# Shaping a helical minibinder against a Streptomyces STAS domain

The target is a STAS domain-containing protein from Streptomyces, possibly a single domain of the full protein.

Target sequence: MDRQTVGSVNRGRLRVGVRTEGRSEIVTVAGELDHHTAELLRAPLDDALEQGRARLVIDCSQLEFCDSTGLNVLLGARLKAEAAGGGVHLVSMLPVVARVFEITGADAVFTVHGSMEDALTD

The starting binder has 94 residues: SSRRERIRRLVERALENFVEQLAALLERQRGRRLTREERRRIERRYGPYFREFLVDLQGQADGASDAEFEEAERLARRLFDAIFDIVEALLERQ

Computed backbone of the complex, before any changes:
Amino acid sequence: MDRQTVGSVNRGRLRVGVRTEGRSEIVTVAGELDHHTAELLRAPLDDALEQGRARLVIDCSQLEFCDSTGLNVLLGARLKAEAAGGGVHLVSMLPVVARVFEITGADAVFTVHGSMEDALTD
Amino acid sequence: SSRRERIRRLVERALENFVEQLAALLERQRGRRLTREERRRIERRYGPYFREFLVDLQGQADGASDAEFEEAERLARRLFDAIFDIVEALLERQ
């Protein structure tokens, strides 16, 4: 049953979009990435990797929140992508999420870009 | 202003909670209590980042409606809780 919770959960909802651009799989995330929503991101990342698309570009321009569960999805995808000769690129993080990544050191674990243009030109 | 002072206290408490949680984690890993100097080293390592976060949050509060400010404060509290969770997850992978 995909209809889970009425009303009060909309602020925690994650929306995930996927498109291909050149050799990159661009995955757009909007909303909150946490233990309630992490599988919404894990599934398309795993699907792209299974199809051999190992250069994953995560458009974070609408990502408002990320906790350790969300981080673990990104780390798992990074491990699989690098094993396949690619990697995970995080793009355009909003200031408060970028600050959390900076404080924790998570920004040093990923390839981070300020813009999609930078991520796509390598 | 009152908003800037609320944010300052929120960030100070967040830093205090972070230091307490990290020290407890390290004490469990090492099997001993941390010294006062070891705790001060944690504060010196992370304090500047929390102060930069404070500046960011105060800037966002300027010009915000009451509703926008309250929502930002709620998000900030969740983000502060997430900081330790993320640090813990990263340390466990090391």

The target's site combines a largely hydrophobic helical surface, including Leu71, Val96, Val100 and Ile103, with loops carrying Phe65 and the acidic Glu32, Asp34 and Asp67. The binder lays its second and third helices across it. All structures and binding effects here are computed, and none has been tested experimentally.

Each step modifies the best design so far and is compared with it. Replacements always refer to the binder.

## The contacts around Ile103 and the acidic loop

Step 1. On binder helix 2, Phe50 grazes target Ile103, Glu52 forms a salt bridge with target Arg99, and Gln60 brushes target Val96. What does F50L+E52H+Q60L do?

Result: It is predicted to diminish binding sharply. His52 loses the salt bridge, Leu60 makes no lasting contact, and binder Phe53 slips off target Val100 and Ile103. Both lost charge pairing and looser packing may contribute.

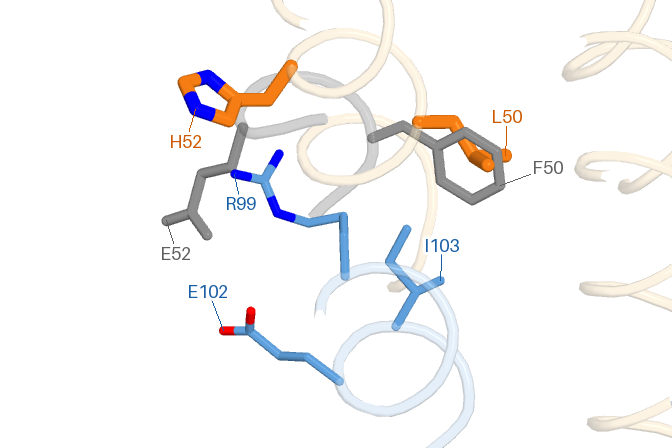
E52H and F50L beside target Arg99, Glu102 and Ile103, with old side chains gray, new ones orange and target residues blue. The close-ups each come from a single predicted structure, whose polar contacts are dashed; the text goes by what most predictions agree on, which may be fewer bonds.

Step 2. Ile83, on binder helix 3, rests against target Val100, Ile103 and Thr104, while binder Phe50 grazes that same isoleucine. Can F50L+I83L serve as well?

Result: The variant ranks far lower, and no reliable binding arrangement emerges. Both positions stay hydrophobic, so shape probably matters, though either replacement could be responsible.

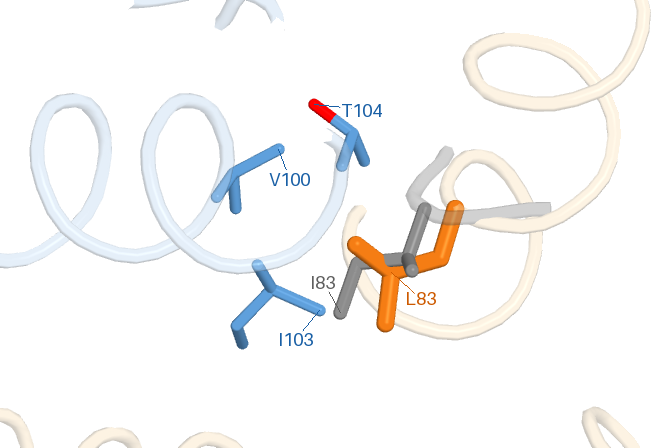
I83L beside target Val100, Ile103 and Thr104.

Step 3. On binder helix 3, Arg74 has no stable target contact, whereas Arg78 forms salt bridges with target Glu32 and Asp34 and lies against Phe65. What follows from R74T+R78Q?

Result: The calculation strongly disfavors it. Gln78 still meets target Phe65, but both salt bridges vanish. The acidic loop likely prefers a positive partner.

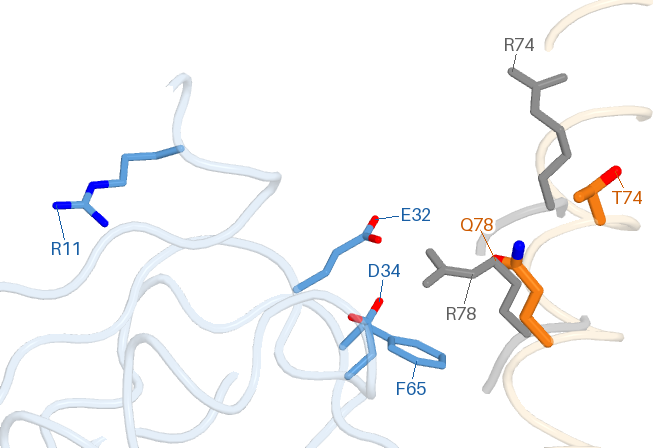
R78Q and R74T near target Glu32, Asp34 and Phe65.

## The helical face from Ser68 to Thr104

Step 4. Arg41, on binder helix 2, makes no persistent contact, and Ala89, on helix 3, only just reaches target Ser68 and Asn72. How does R41A+A89L fare?

Result: It is predicted to boost binding and becomes the best design so far. Leu89 nestles against target Ser68, Leu71, Asn72 and Leu75, while Ala41 remains out of contact. Covering more of this helix is a plausible explanation, although the replacements are not tested separately.

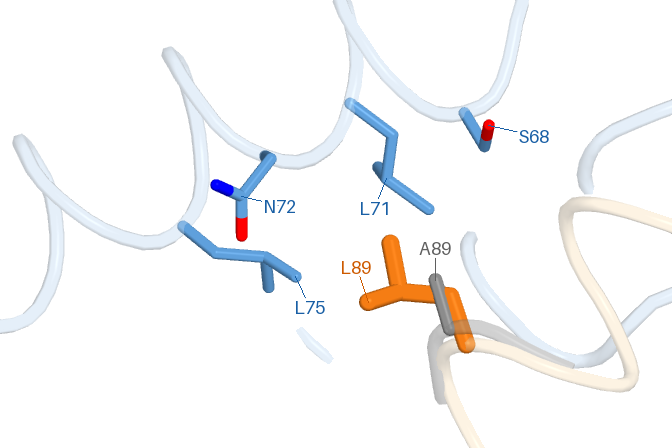
A89L beside target Ser68, Leu71, Asn72 and Leu75.

Step 5. Binder Phe53, on helix 2, covers target Val96, Arg99, Val100 and Ile103. On helix 3, Ala82 meets target Asp67, and Leu90 meets target Leu71, Thr104 and Ala106. What about F53K+A82E+L90I?

Result: This combination ranks lower. Lys53 loses touch with the target, and Ile90 trades target Thr104 for Val109. Glu82 hydrogen-bonds to target Ser68 but brings negative charge close to Asp67. That repulsion, or a lysine facing hydrophobic residues and an arginine, may outweigh the new bonds.

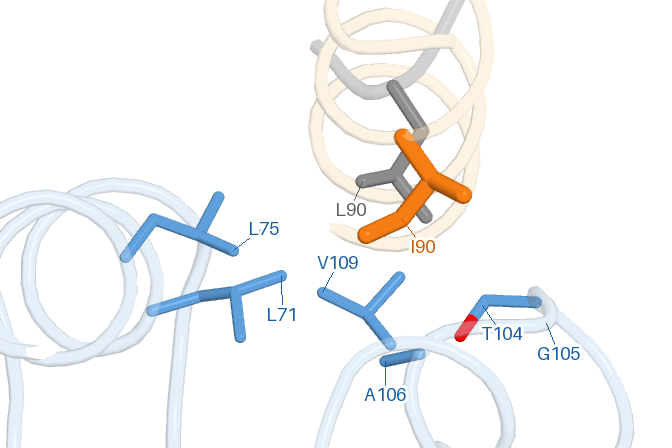
L90I among target Leu71, Thr104, Ala106 and Val109.

Step 6. On binder helix 2, Tyr46 leans on target Ile103, and Phe53 spans target Val96, Arg99, Val100 and Ile103. What happens with Y46F+F53A?

Result: The pair is favored by the calculation and is carried forward. Phe46 only skims target Ile103, and Ala53 touches just Arg99. Elsewhere, binder Phe18 reaches target Ile103, binder Leu79 reaches target Val97, and binder Leu75 reaches target Glu64. Less bulk perhaps lets the helices settle differently; the edited residues' own contacts do not explain the gain.

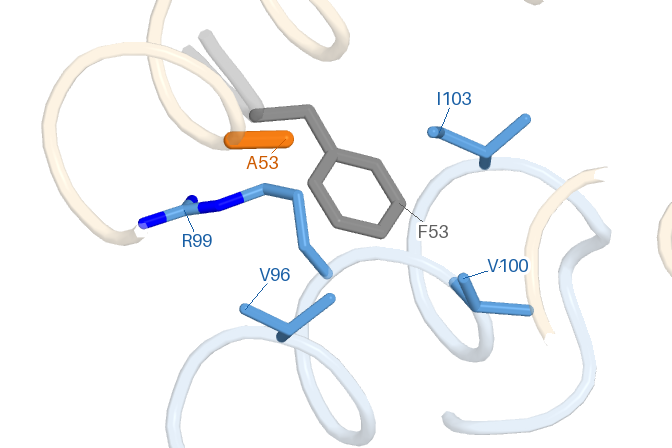
F53A facing target Val96, Arg99, Val100 and Ile103.

Step 7. Binder Tyr49, on helix 2, lies against target Glu102 and Ile103, and binder Phe80, on helix 3, against target Val96 and Val100. Where does Y49M+F80L land?

Result: It ranks about level and is not adopted. Met49 keeps both partners, suggesting that a flexible nonpolar chain can stand in for the ring. Leu80 loses its contacts, while binder Glu71 gains a salt bridge to target Arg13.

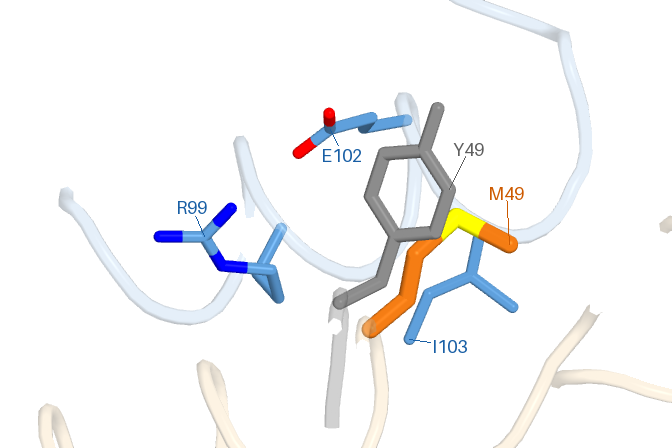
Y49M beside target Arg99, Glu102 and Ile103.

Step 8. On binder helix 2, Asp56 touches target Pro95 and pairs with Arg99. On helix 3, Ile83 contacts target Val100, Ile103 and Thr104, and Arg93 hydrogen-bonds to target Asn72 and rests on target Leu75. What comes of D56R+I83H+R93P?

Result: Predicted binding diminishes steeply, with no dependable placement of the binder. Each replacement is suspect: arginine would face another arginine, histidine brings polarity to a hydrophobic patch, and proline can disrupt the helix end.

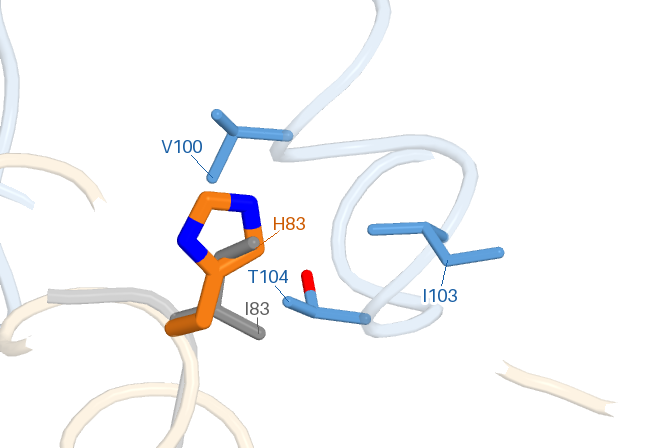
I83H beside target Val100, Ile103 and Thr104.

Step 9. Phe18, on binder helix 1, touches target Ile103, and binder Ala53 touches target Arg99. How does the design respond to F18S+A53N?

Result: It ranks much lower. Neither new residue holds a contact, and binder Phe50 leaves target Ile103. Polar side chains may weaken the hydrophobic packing that positions the binder's helices.

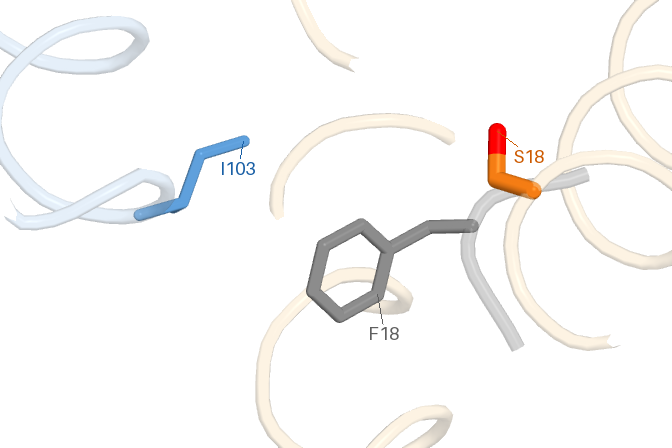
F18S near target Ile103.

## The loops and the neighboring hydrophobic patch

Step 10. Binder Leu57, on helix 2, meets target Val96, and binder Arg74 now has a salt bridge to target Glu32. What is the effect of L57M+R74A?

Result: The calculation disfavors it. Met57 still reaches target Val96, but Ala74 offers no salt bridge, and binder Arg78 loses its link to target Asp34. Weaker pairing with the acidic loop is the likelier cause.

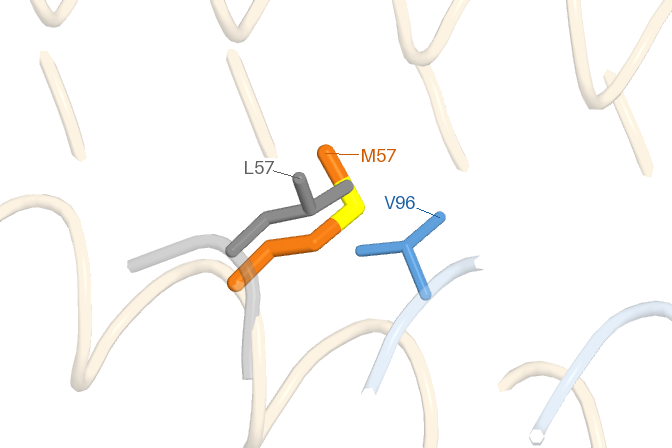
L57M beside target Val96.

Step 11. Binder Gln60 brushes target Val96. On binder helix 3, Leu79 contacts target Phe65, Val96, Val97 and Val100, and Leu89 contacts target Ser68, Leu71, Asn72 and Leu75. What does Q60N+L79I+L89A bring?

Result: A large drop in binding is predicted. Ile79 retains only target Phe65, Ala89 just skims target Ser68 and Asn72, and Asn60 makes no regular contact. Isoleucine branches closer to the backbone than leucine and may fail to reach the valines, while the gain in coverage from step 4 is undone.

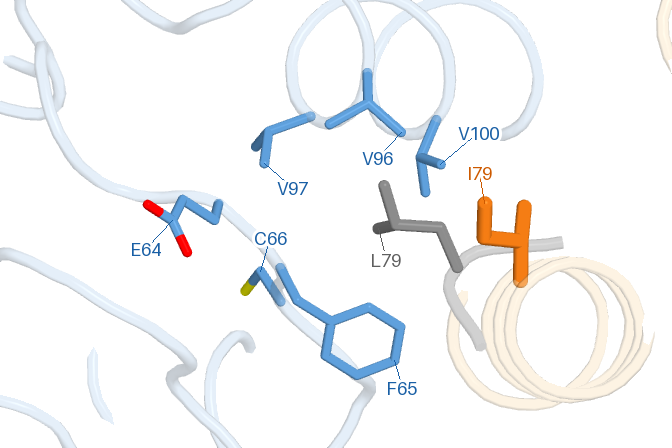
L79I among target Phe65, Val96, Val97 and Val100.

Step 12. Along binder helix 3, Arg78 pairs with target Glu32 and Asp34, Ala82 sits against target Asp67, and Ile83 meets target Val100, Ile103 and Thr104. How is R78E+A82R+I83N judged?

Result: It is heavily disfavored by the calculation, which finds no convincing bound arrangement. Glu78 would face like charges, and Asn83 would put an amide into hydrophobic packing. Arg82 might complement target Asp67 or crowd it; its effect cannot be separated.

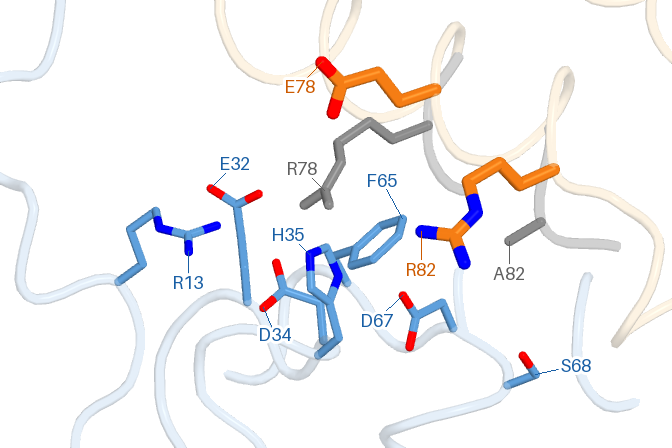
R78E and A82R, laid onto the earlier design's pose, near target Glu32, Asp34, Phe65 and Asp67.

Step 13. Binder Tyr49 contacts target Glu102 and Ile103, and binder Phe50 now also sits firmly on target Ile103. What do the aromatic replacements Y49W+F50Y do?

Result: They rank far lower. Trp49 keeps only target Ile103, Tyr50 disengages, and binder Glu52 and Ala53 lose their packing against target Arg99. The larger ring or the added hydroxyl may unsettle helix 2.

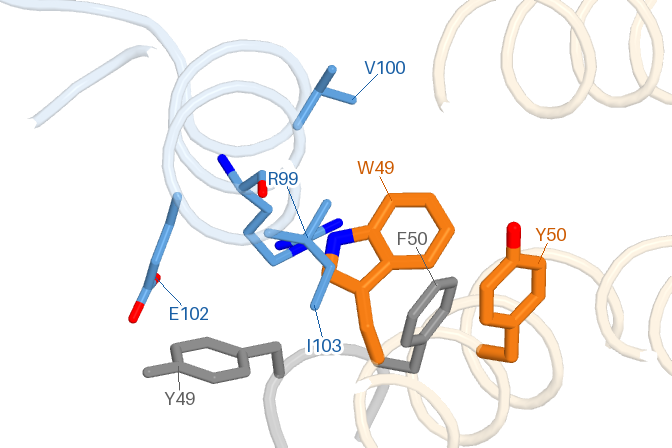
Y49W and F50Y near target Arg99, Val100, Glu102 and Ile103.

Step 14. Binder Phe50 rests on target Ile103, while binder Arg78 engages target Glu32, Asp34 and Phe65. What is the outcome of F50L+R78A?

Result: Binding is predicted to diminish greatly. The binder shifts, Leu50 loses target Ile103, and Ala78 keeps target Phe65 without either salt bridge. Two separate footholds appear to weaken together.

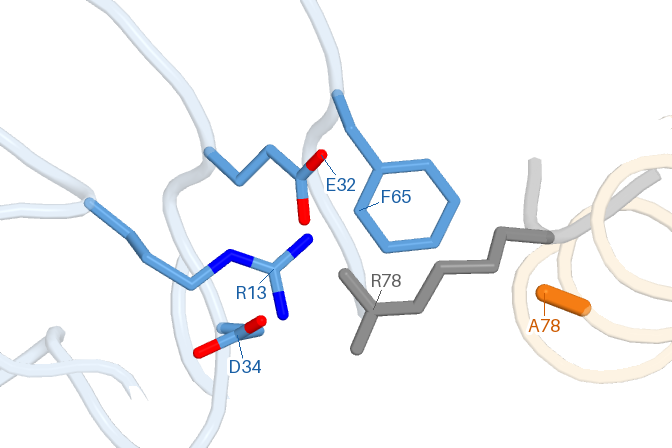
R78A near target Glu32, Asp34 and Phe65.

## The edges of the interface

Step 15. Binder Glu52 lies against target Arg99, and binder Leu89 covers target Ser68, Leu71, Asn72 and Leu75. How does E52D+L89K compare?

Result: Predicted binding is essentially unchanged, and the variant is set aside. Asp52 forms a salt bridge with target Arg99, and Lys89 still contacts target Leu71 and Asn72. Lysine's hydrocarbon stem may partly substitute for leucine, or the salt bridge may offset a loss.

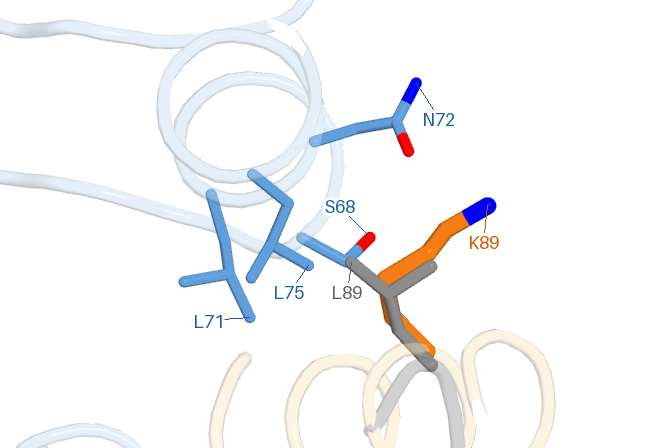
L89K beside target Ser68, Leu71, Asn72 and Leu75.

Step 16. On binder helix 3, Leu75 touches target Glu32 and Glu64, and Arg78 pairs with target Glu32 and Asp34. What happens under L75N+R78E?

Result: The variant ranks lower. The binder moves, Asn75 loses contact, and Glu78 keeps only target Phe65. Lost salt bridges again offer an explanation, though the contacts do not show why this charge reversal costs less than the variants with glutamine or alanine here.

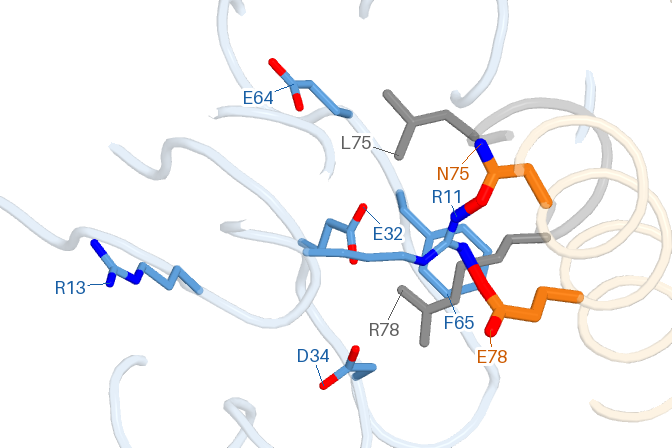
R78E and L75N near target Glu32, Asp34, Glu64 and Phe65.

Step 17. Binder Leu26, on helix 1, and Leu54, on helix 2, make no lasting target contact, while binder Tyr49 meets target Glu102 and Ile103. What does L26K+Y49M+L54G do?

Result: It is predicted to boost binding and is kept. Met49 preserves both contacts, and Lys26 and Gly54 stay clear of the target. Binder Asp56 gains packing against target Val96 and Arg99, while binder Phe18 leaves target Ile103. Since Y49M brought no gain alongside F80L, a subtle repositioning by the other replacements is possible, but the cause remains uncertain.

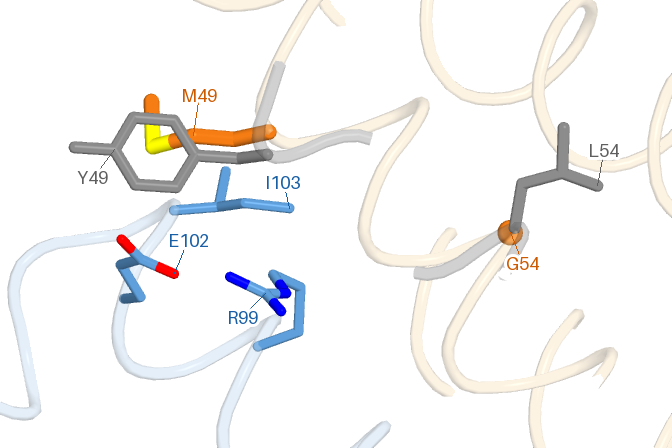
Y49M and L54G, with target Arg99, Glu102 and Ile103.

## The whole interface

The overall best design comes from step 17 and carries L26K+R41A+Y46F+Y49M+F53A+L54G+A89L. It ranks far higher than the start, and its interface is predicted with confidence.

Final sequence: SSRRERIRRLVERALENFVEQLAALKERQRGRRLTREERRAIERRFGPMFREAGVDLQGQADGASDAEFEEAERLARRLFDAIFDIVELLLERQ

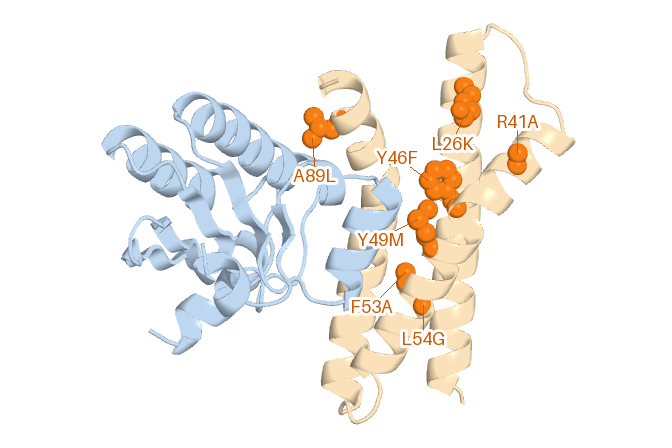
The final complex, with the target pale blue, the binder pale orange and side chains that differ from the start as orange spheres.

What, then, does this target want? The predictions favor a hydrophobic ridge on binder helix 3: Leu79 over target Phe65 and the valines, Ile83 against target Val100, Ile103 and Thr104, and Ile86 and Leu90 toward target Leu71 and Thr104. Position 89 suits a side chain long enough to reach target Leu71, such as leucine. On helix 2, they favor Phe50 beside target Ile103, methionine or tyrosine at 49, and a small alanine at 53.

Complementary charges flank this packing. The calculation favors binder Arg74 and Arg78 facing the target's acidic loop, and acidic residues at binder positions 52 and 56 facing target Arg99.

It argues against removing those arginines, putting polar residues at 53 or 83, or placing an acid at 82 beside target Asp67. Even conservative replacements at 50, 79 and 83 appear only in variants that rank far lower. Because every step combines replacements, these preferences are inferences from the overall pattern.